# A nanobody interface with a YlbF family regulator

The starting design is a nanobody (VHH) for which modelling finds no well-defined placement on its target, a YlbF family regulator from Peptococcaceae. All structures and outcomes described here are computed predictions, plausible but untested by experiment.

Target, possibly a single domain of the protein: MLGTGGVKVSLEKIYDMAVELGKAIAETEEFKDMKQSELAIMRNEDAAGLVEKLNNAKRGVERKKMLGELTEADAIEMGEIEKEVLSNQVVKQSFEANAMFNNFMQKISVKIRDGIREKSDHLV

Starting binder: QVQLVESGGGLVQAGGSLRLSCAASGSLSSFSAVGWYRQAPGKQRELVAVIDSDGTLDYADSVEGRSTISSDNAKNTVYLQLSSLKPEDTAVYYCNAAKFFFPFDIPLERYWGQGTQVTVSS

Computed backbone of the complex, before any changes:
């Protein structure tokens, strides 16, 4: 009887679709590998300590950059810390898993933009 | 800036049980993981048990089968039940809350309590 459905999409429906996407993302190998790598760091105090050392160093460099005080010696020291951190196999594997997940999420963002572009092209 | 306060430690005989509590000054749901570490004299601090944000539990091999971690989000409190205690379990037990940040900057931030002493006599 009613073929008069509008082209109206409620915000609630959009939010529901986002939740379903999130559920699907949680089933991916990329997400699972990232979560497993977080637990591995927590089990390994040496790895956790190295990640904390890296975080502290990054904050220090960012502060110096904001103050215009960053030196070449700071960059060399930062490079040595990064080298030390990546020599730990648990940390290295966690960085790789995180990079894979971030790359996957960037692809998801591209697909969302593709959908917006496709619909917008039909509105002209 | 979350504050964590442990309680429930003390002296217990081998074979006994204790329940440790950790009260947080803020919502525990904002963390990637919440759990317990311990440090015995002269040893490196080690993970005991953790709950991550999706509810996955992880236990150190040394306490598997003898410990249970749980949380009460309404009270912003995490618990560690220890049973069949051994003298080797003697340590300071620390509550911990951890954040892993997205995106690709990988800062691990860990927030620690002051610790509660557990002493297991033989």
């Amino acid at each position: 009887m009613l073929g008069t459905g509008g082209v109206k999409v409620s915000l609630e429906k959009i939010y529901d679709m986002a939740v379903e996407l999130g559920k699907a993302i949680a089933e991916t190998e990329e997400f699972k590998d990232m979560k497993q790598s977080e637990l591995a760091i927590m089990r390994n105090e040496d790895a956790a300590g190295l990640v904390e050392k890296l975080n502290n160093a990054k904050r220090g460099v960012e502060r110096k950059k904001m103050l215009g005080e960053l030196t070449e010696a700071d960059a060399i020291e930062m490079g040595e810390i990064e080298k030390e951190v990546l020599s730990n196999q648990v940390v290295k594997q966690s960085f790789e898993a995180n990079a894979m997940f971030n790359n996957f999420m960037q692809k998801i963002s591209v697909k969302i933009r593709d959908g917006i572009r496709e619909k917008s092209d039909h509105l002209v | 800036q979350v504050q964590l306060v442990e309680s429930g430690g003390g002296l217990v005989q081998a074979g006994g049980s204790l329940r440790l509590s950790c009260a947080a000054s803020g919502s525990l749901s904002s963390f990637s993981a919440v759990g317990w570490y311990r440090q015995a004299p002269g040893k490196q601090r080690e993970l005991v048990a953790v709950i991550d944000s999706d509810g996955t539990l992880d236990y150190a091999d040394s306490v598997e089968g003898r410990s249970t971690i749980s949380s009460d989000n309404a009270k912003n409190t995490v618990y560690l039940q220890l049973s069949s205690l051994k003298p080797e379990d003697t340590a300071v037990y620390y509550c911990n809350a951890a954040k892993f940040f997205f995106p690709f900057d990988i800062p691990l931030e860990r927030y620690w309590g002051q610790g509660t002493q557990v002493t297991v006599s033989s």

Numbering is sequential along each chain and follows no antibody scheme. Every variant is made from the running best, initially the starting binder.

## CDR3 and the nanobody body

R110->S, in CDR3, is a probable impairment of predicted binding. It replaces a long, positively charged side chain with a short, neutral one. Neither design is placed reliably, so no particular contact accounts for the loss.

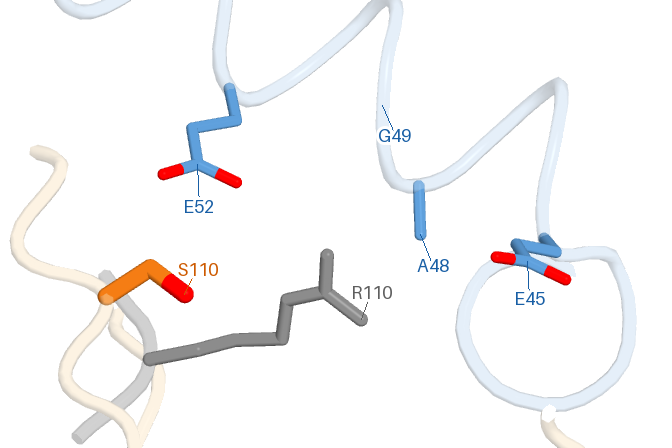
R110->S is shown with the old side chain in gray, the new one in orange, and target E45, A48, G49 and E52 in blue. Throughout, dashed lines are the polar contacts of just the one model drawn; the description keeps to bonds found in a majority of the models.

Relative to the running best, D105->G/E109->G is predicted to make a poorer binder, and the placement stays uncertain. CDR3 loses two negative charges and probably becomes more flexible, but the effects of the two substitutions cannot be separated.

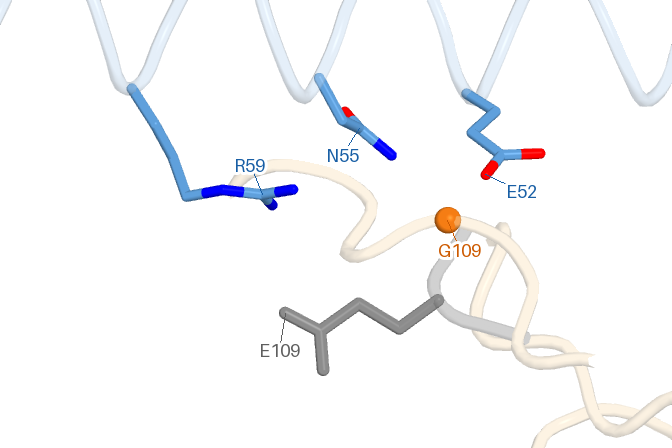
E109->G is shown with target E52, N55 and R59.

The L108->Y variant's affinity is estimated to be close to that of the running best. This variant does take up a defined position, with the CDR3 tyrosine against target I41, A48 and V51. That nonpolar patch seems to accept a ring without rewarding it, and L108 is kept.

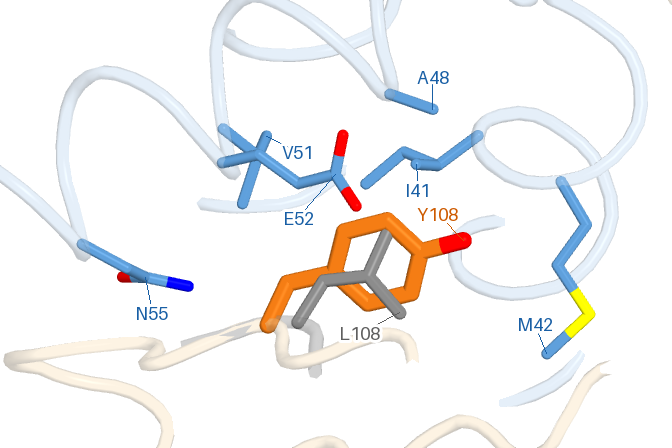
L108->Y is shown with target I41, A48, V51 and their neighbors.

N96->R probably impairs modelled binding. A bulky cation may fit poorly at the base of CDR3, although there is no dependable pose in which to check this.

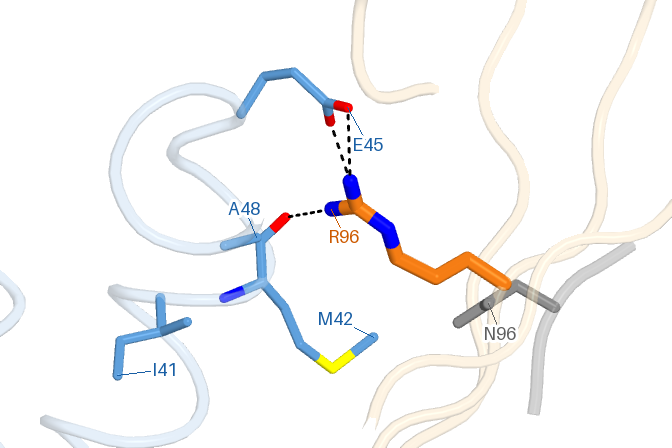
N96->R is shown with target I41, M42, E45 and A48.

F100->W is expected to give a weaker binder than the running best. This CDR3 residue stays aromatic but grows larger. With both designs unplaced, contacts offer no explanation.

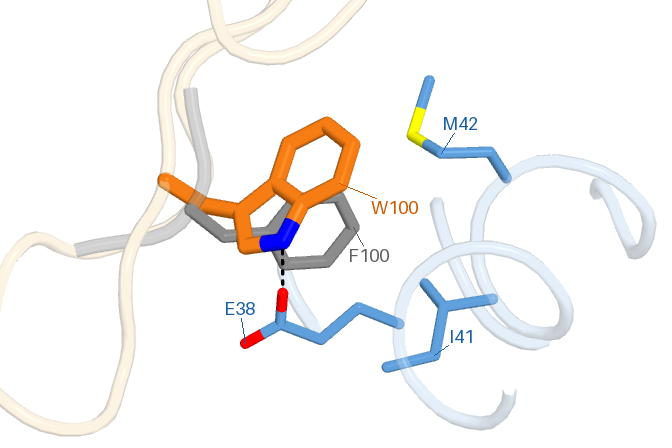
F100->W is shown with target E38, I41 and M42.

The V50->A variant's estimated affinity is lower than that of the running best. Trimming this CDR2 side chain removes nonpolar surface that could support either the fold or the interface, and the binding geometry remains unresolved.

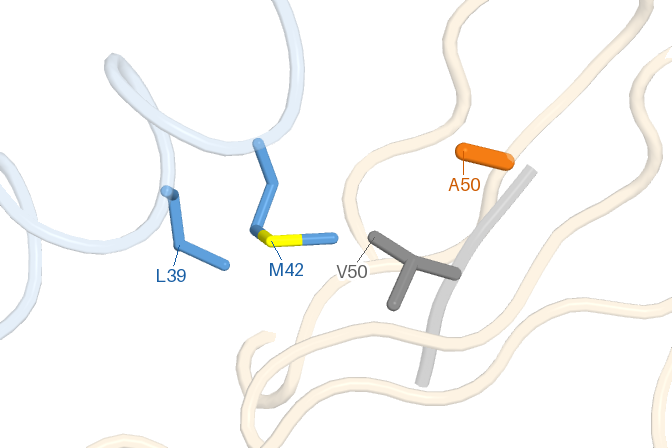
V50->A is shown with target L39 and M42.

L108->S is a likely setback for predicted binding, again without a settled pose. Since tyrosine is tolerated here and serine is not, the position appears to need hydrophobic bulk.

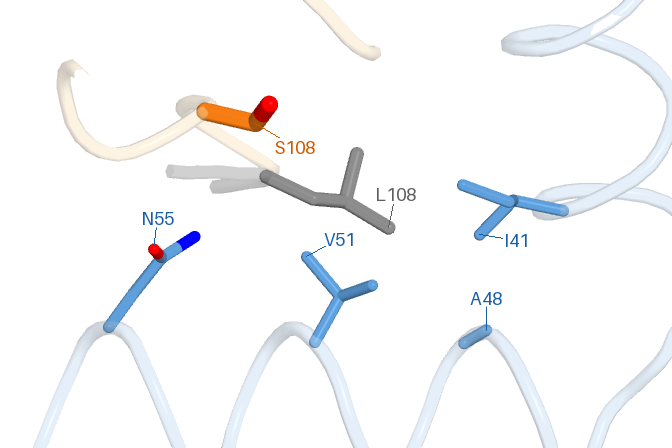
L108->S is shown with target I41, A48, V51 and N55.

Relative to the running best, I106->L is predicted to make a better binder, and it is carried forward. The nanobody now has a defined placement, yet L106 itself makes no consistent contact with the target. The benefit may be indirect, with the change in side-chain branching letting CDR3 adopt a more suitable shape.

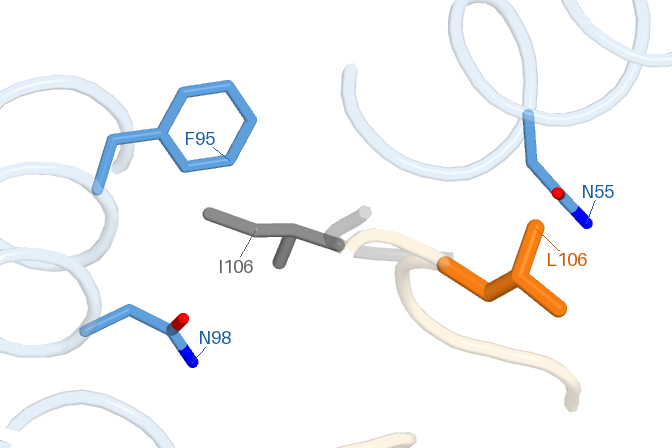
I106->L is shown with target N55, F95 and N98.

## CDR3 prolines and charges

The P107->L/R110->H variant's affinity is estimated to be far below that of the running best. Beforehand, binder P107 rests against target N55, and binder R110 forms salt bridges with target E45 and E52. Afterward, no reliable pose remains. Histidine, shorter and mostly neutral, is unlikely to bridge both glutamates, and losing proline may loosen the loop. Either or both could be responsible.

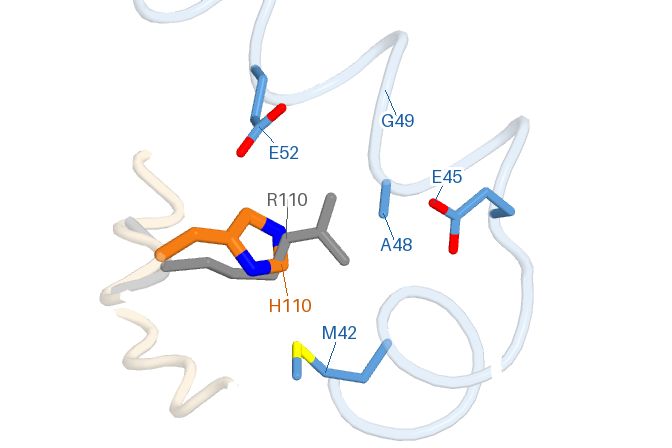
R110->H is shown with target E45, E52 and nearby residues.

E109->Q is a probable loss in computed binding. The binder's glutamate pairs with target R59, whereas the glutamine variant cannot be placed with confidence. The two side chains are similar in size, which points to the missing charge as the cause.

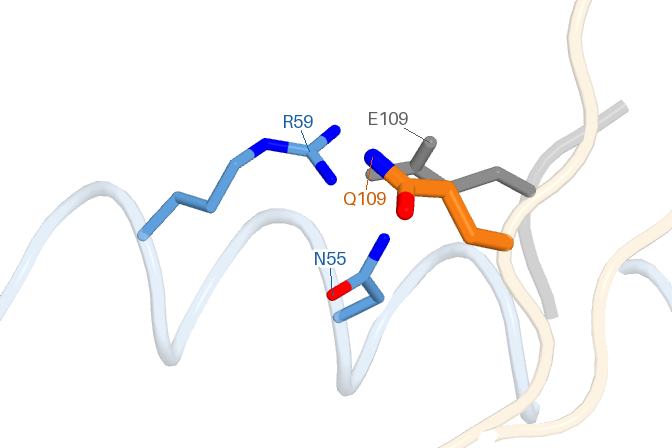
E109->Q is shown with target N55 and R59.

P103->G is expected to leave the nanobody a poorer binder than the running best. The proline only grazes target N102, yet the pose becomes uncertain without it. Its main contribution may therefore be to restrain the CDR3 backbone.

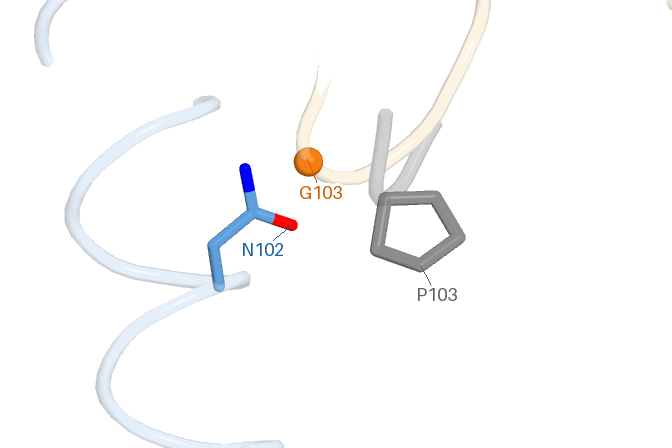
P103->G is shown with target N102.

## CDR1 and CDR3 against the target helices

The A33->Y/E109->Q variant's estimated affinity is higher than that of the running best, and both substitutions are carried forward. In CDR1, A33 contacts only target M42, while Y33 lies against target E38, L39 and M42 and hydrogen-bonds to K35 and E38. In CDR3, Q109 gives up the salt bridge to target R59 and merely brushes it.

Elsewhere, binder D52 gains a salt bridge to target K35, binder Y37 and A98 replace V50 against target M42, and binder F102 leaves target F31. Because E109->Q alone is unfavorable on the same background, the tyrosine probably supplies the gain. Its ring and hydroxyl suit a surface that mixes nonpolar and charged groups.

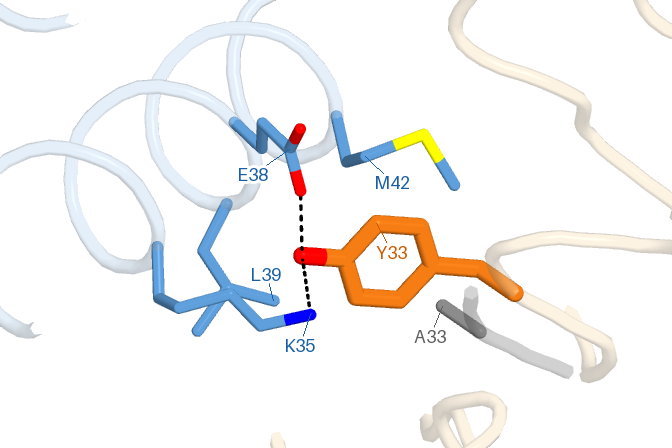
A33->Y is shown with target K35, E38, L39 and M42.

F101->W is a probable large improvement in predicted binding and joins the running best. The phenylalanine has no lasting contact with the target. Tryptophan nestles against target M34, E38, F95 and N98, hydrogen-bonds to S94, and makes a backbone hydrogen bond to E38. The indole offers a broader surface and an NH donor, which plausibly explains the difference.

Nearby, binder F102 regains target F31 and adds a backbone hydrogen bond to E38, while binder D105 gains a hydrogen bond to target N98. These gains apparently outweigh the lost packing of binder Y37 and A98 on target M42, and of binder F104 on target F95.

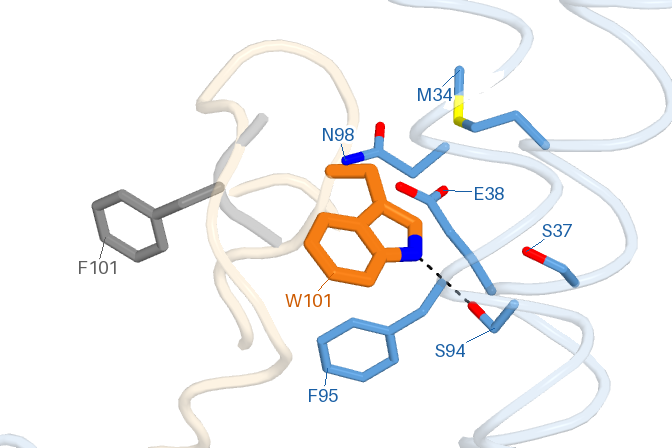
F101->W is shown with target M34, E38, S94, F95 and N98, with the old binder laid onto the new pose.

Relative to the running best, D105->Q is predicted to make an equivalent binder, so D105 stays. Both residues hydrogen-bond to target N98 and N102. These partners are neutral amides, so hydrogen bonding seems to matter more here than charge.

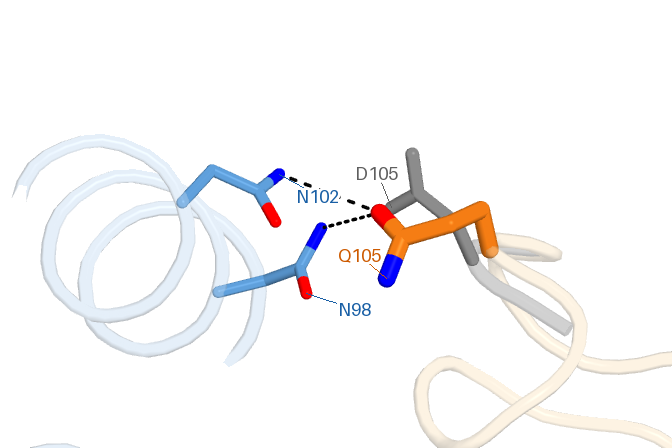
D105->Q is shown with target N98 and N102.

The P107->A variant's affinity is estimated to be lower than that of the running best. Proline lightly touches target V51 and N55, and alanine sits against N55, so local contacts explain little. Farther away, binder Y33 loses its hydrogen bond to target K35, and binder W101 loses both its packing with target M34 and its backbone bond to E38. New contacts from binder Y37 and A98 to target M42, and from binder F102 to target E38, do not appear to compensate. Proline may hold the loop in a shape that seats other residues well.

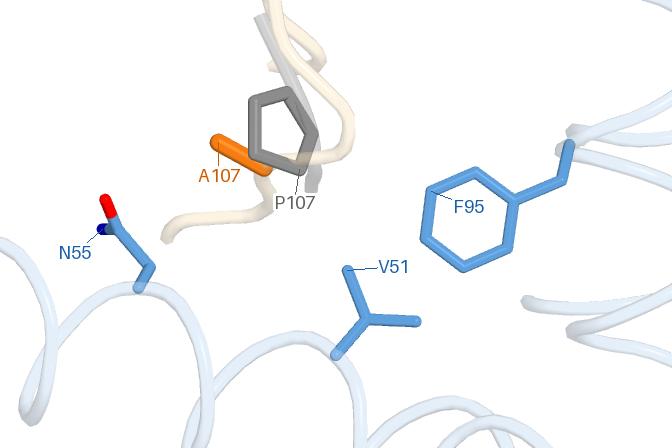
P107->A is shown with target V51, N55 and F95.

Y33->W is probably a wash for modelled binding, and Y33 is retained. Tryptophan keeps the contacts with target L39 and M42 and the hydrogen bond to E38. It no longer packs against target E38, and it leans on K35 instead of hydrogen-bonding to it. Either aromatic donor seems adequate.

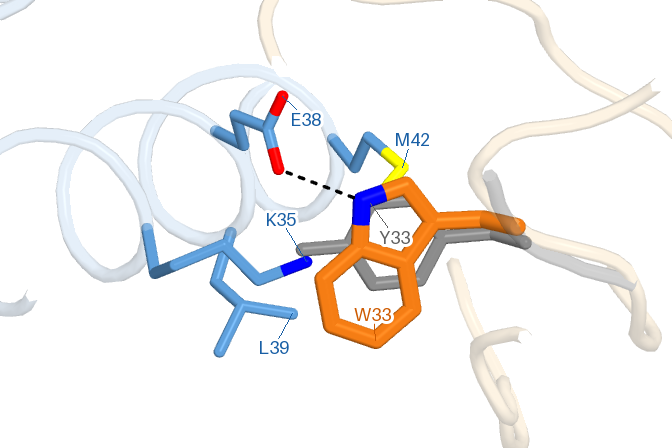
Y33->W is shown with target K35, E38, L39 and M42.

F100->L/R110->S is predicted to make a far poorer binder than the running best. Binder F100 covers target E38, I41 and M42, and binder R110 bridges target E45 and E52. With both replaced, the nanobody has no dependable placement, and this variant alone cannot apportion the loss.

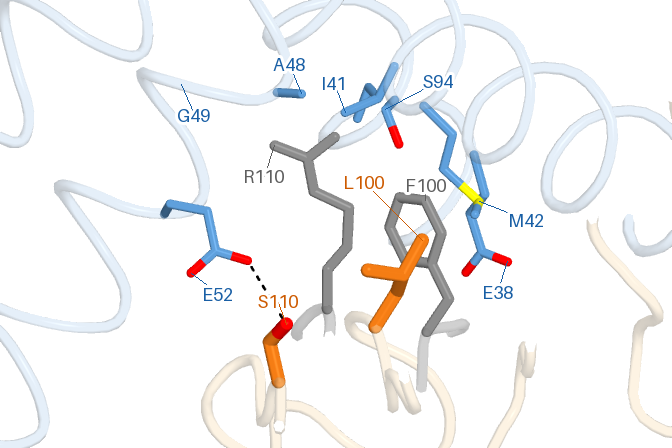
F100->L/R110->S is shown with target E38, I41, M42, E52 and surrounding residues.

The F100->L variant's estimated affinity is far lower than that of the running best. Leucine keeps the contact with target E38 but loses I41 and M42, and binder D105 loses its hydrogen bonds to target N98 and N102. Binder A98 and P107 gain packing on target M42 and V51, respectively, without offsetting this. The flat phenyl ring seems to fit this helix face much better. Since a pose survives here, R110->S probably contributes to its disappearance in the double variant.

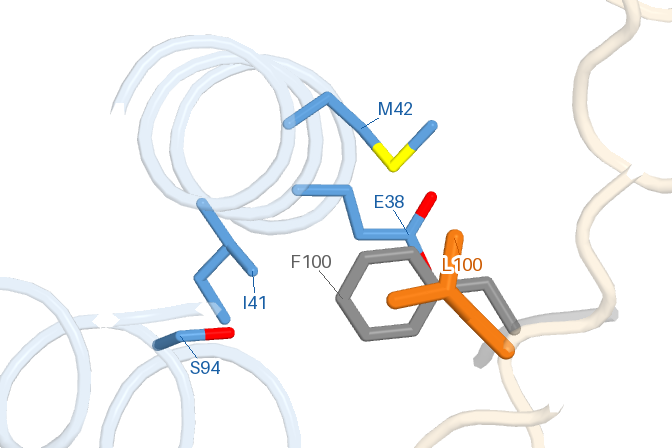
F100->L is shown with target E38, I41, M42 and S94.

## The whole interface

The best design overall carries A33->Y/F101->W/I106->L/E109->Q. Its interface is modelled with confidence, and it is predicted to bind far better than the start.

Final binder: QVQLVESGGGLVQAGGSLRLSCAASGSLSSFSYVGWYRQAPGKQRELVAVIDSDGTLDYADSVEGRSTISSDNAKNTVYLQLSSLKPEDTAVYYCNAAKFWFPFDLPLQRYWGQGTQVTVSS

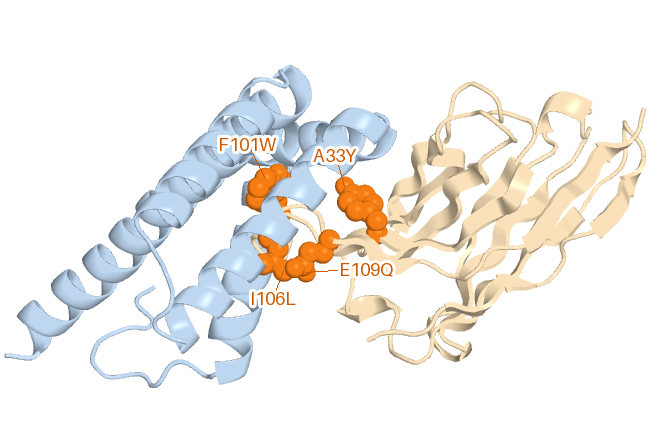
The final complex is shown with the target in pale blue, the binder in pale orange, and side chains that differ from the start as orange spheres.

The predictions favor a binder that lays aromatic side chains along the target's helical surface from F31 to M42. Binder position 101 does best with tryptophan, which also reaches target S94, F95 and N98, while the adjacent binder F102 covers target F31 and M34. Position 100 prefers phenylalanine to leucine or, in the starting design, tryptophan. Position 33 accepts tyrosine or tryptophan.

Around this center, the modelled interface pairs opposite charges: binder R110 with target E45 and E52, binder R45 with target E45, binder D52 with target K35, and binder D58 with target R43. Of these, only R110 is varied. Binder Y37, L47 and V50 gather around target M42. The predictions also favor a hydrogen-bonding side chain at binder position 105, leucine at 106, and hydrophobic bulk at 108 facing target A48 and V51.

They disfavor replacing binder P103 or P107, shrinking V50 or L108, and removing the charge of R110. Neutralizing E109 is unfavorable on its own, even though the final design carries that substitution alongside Y33.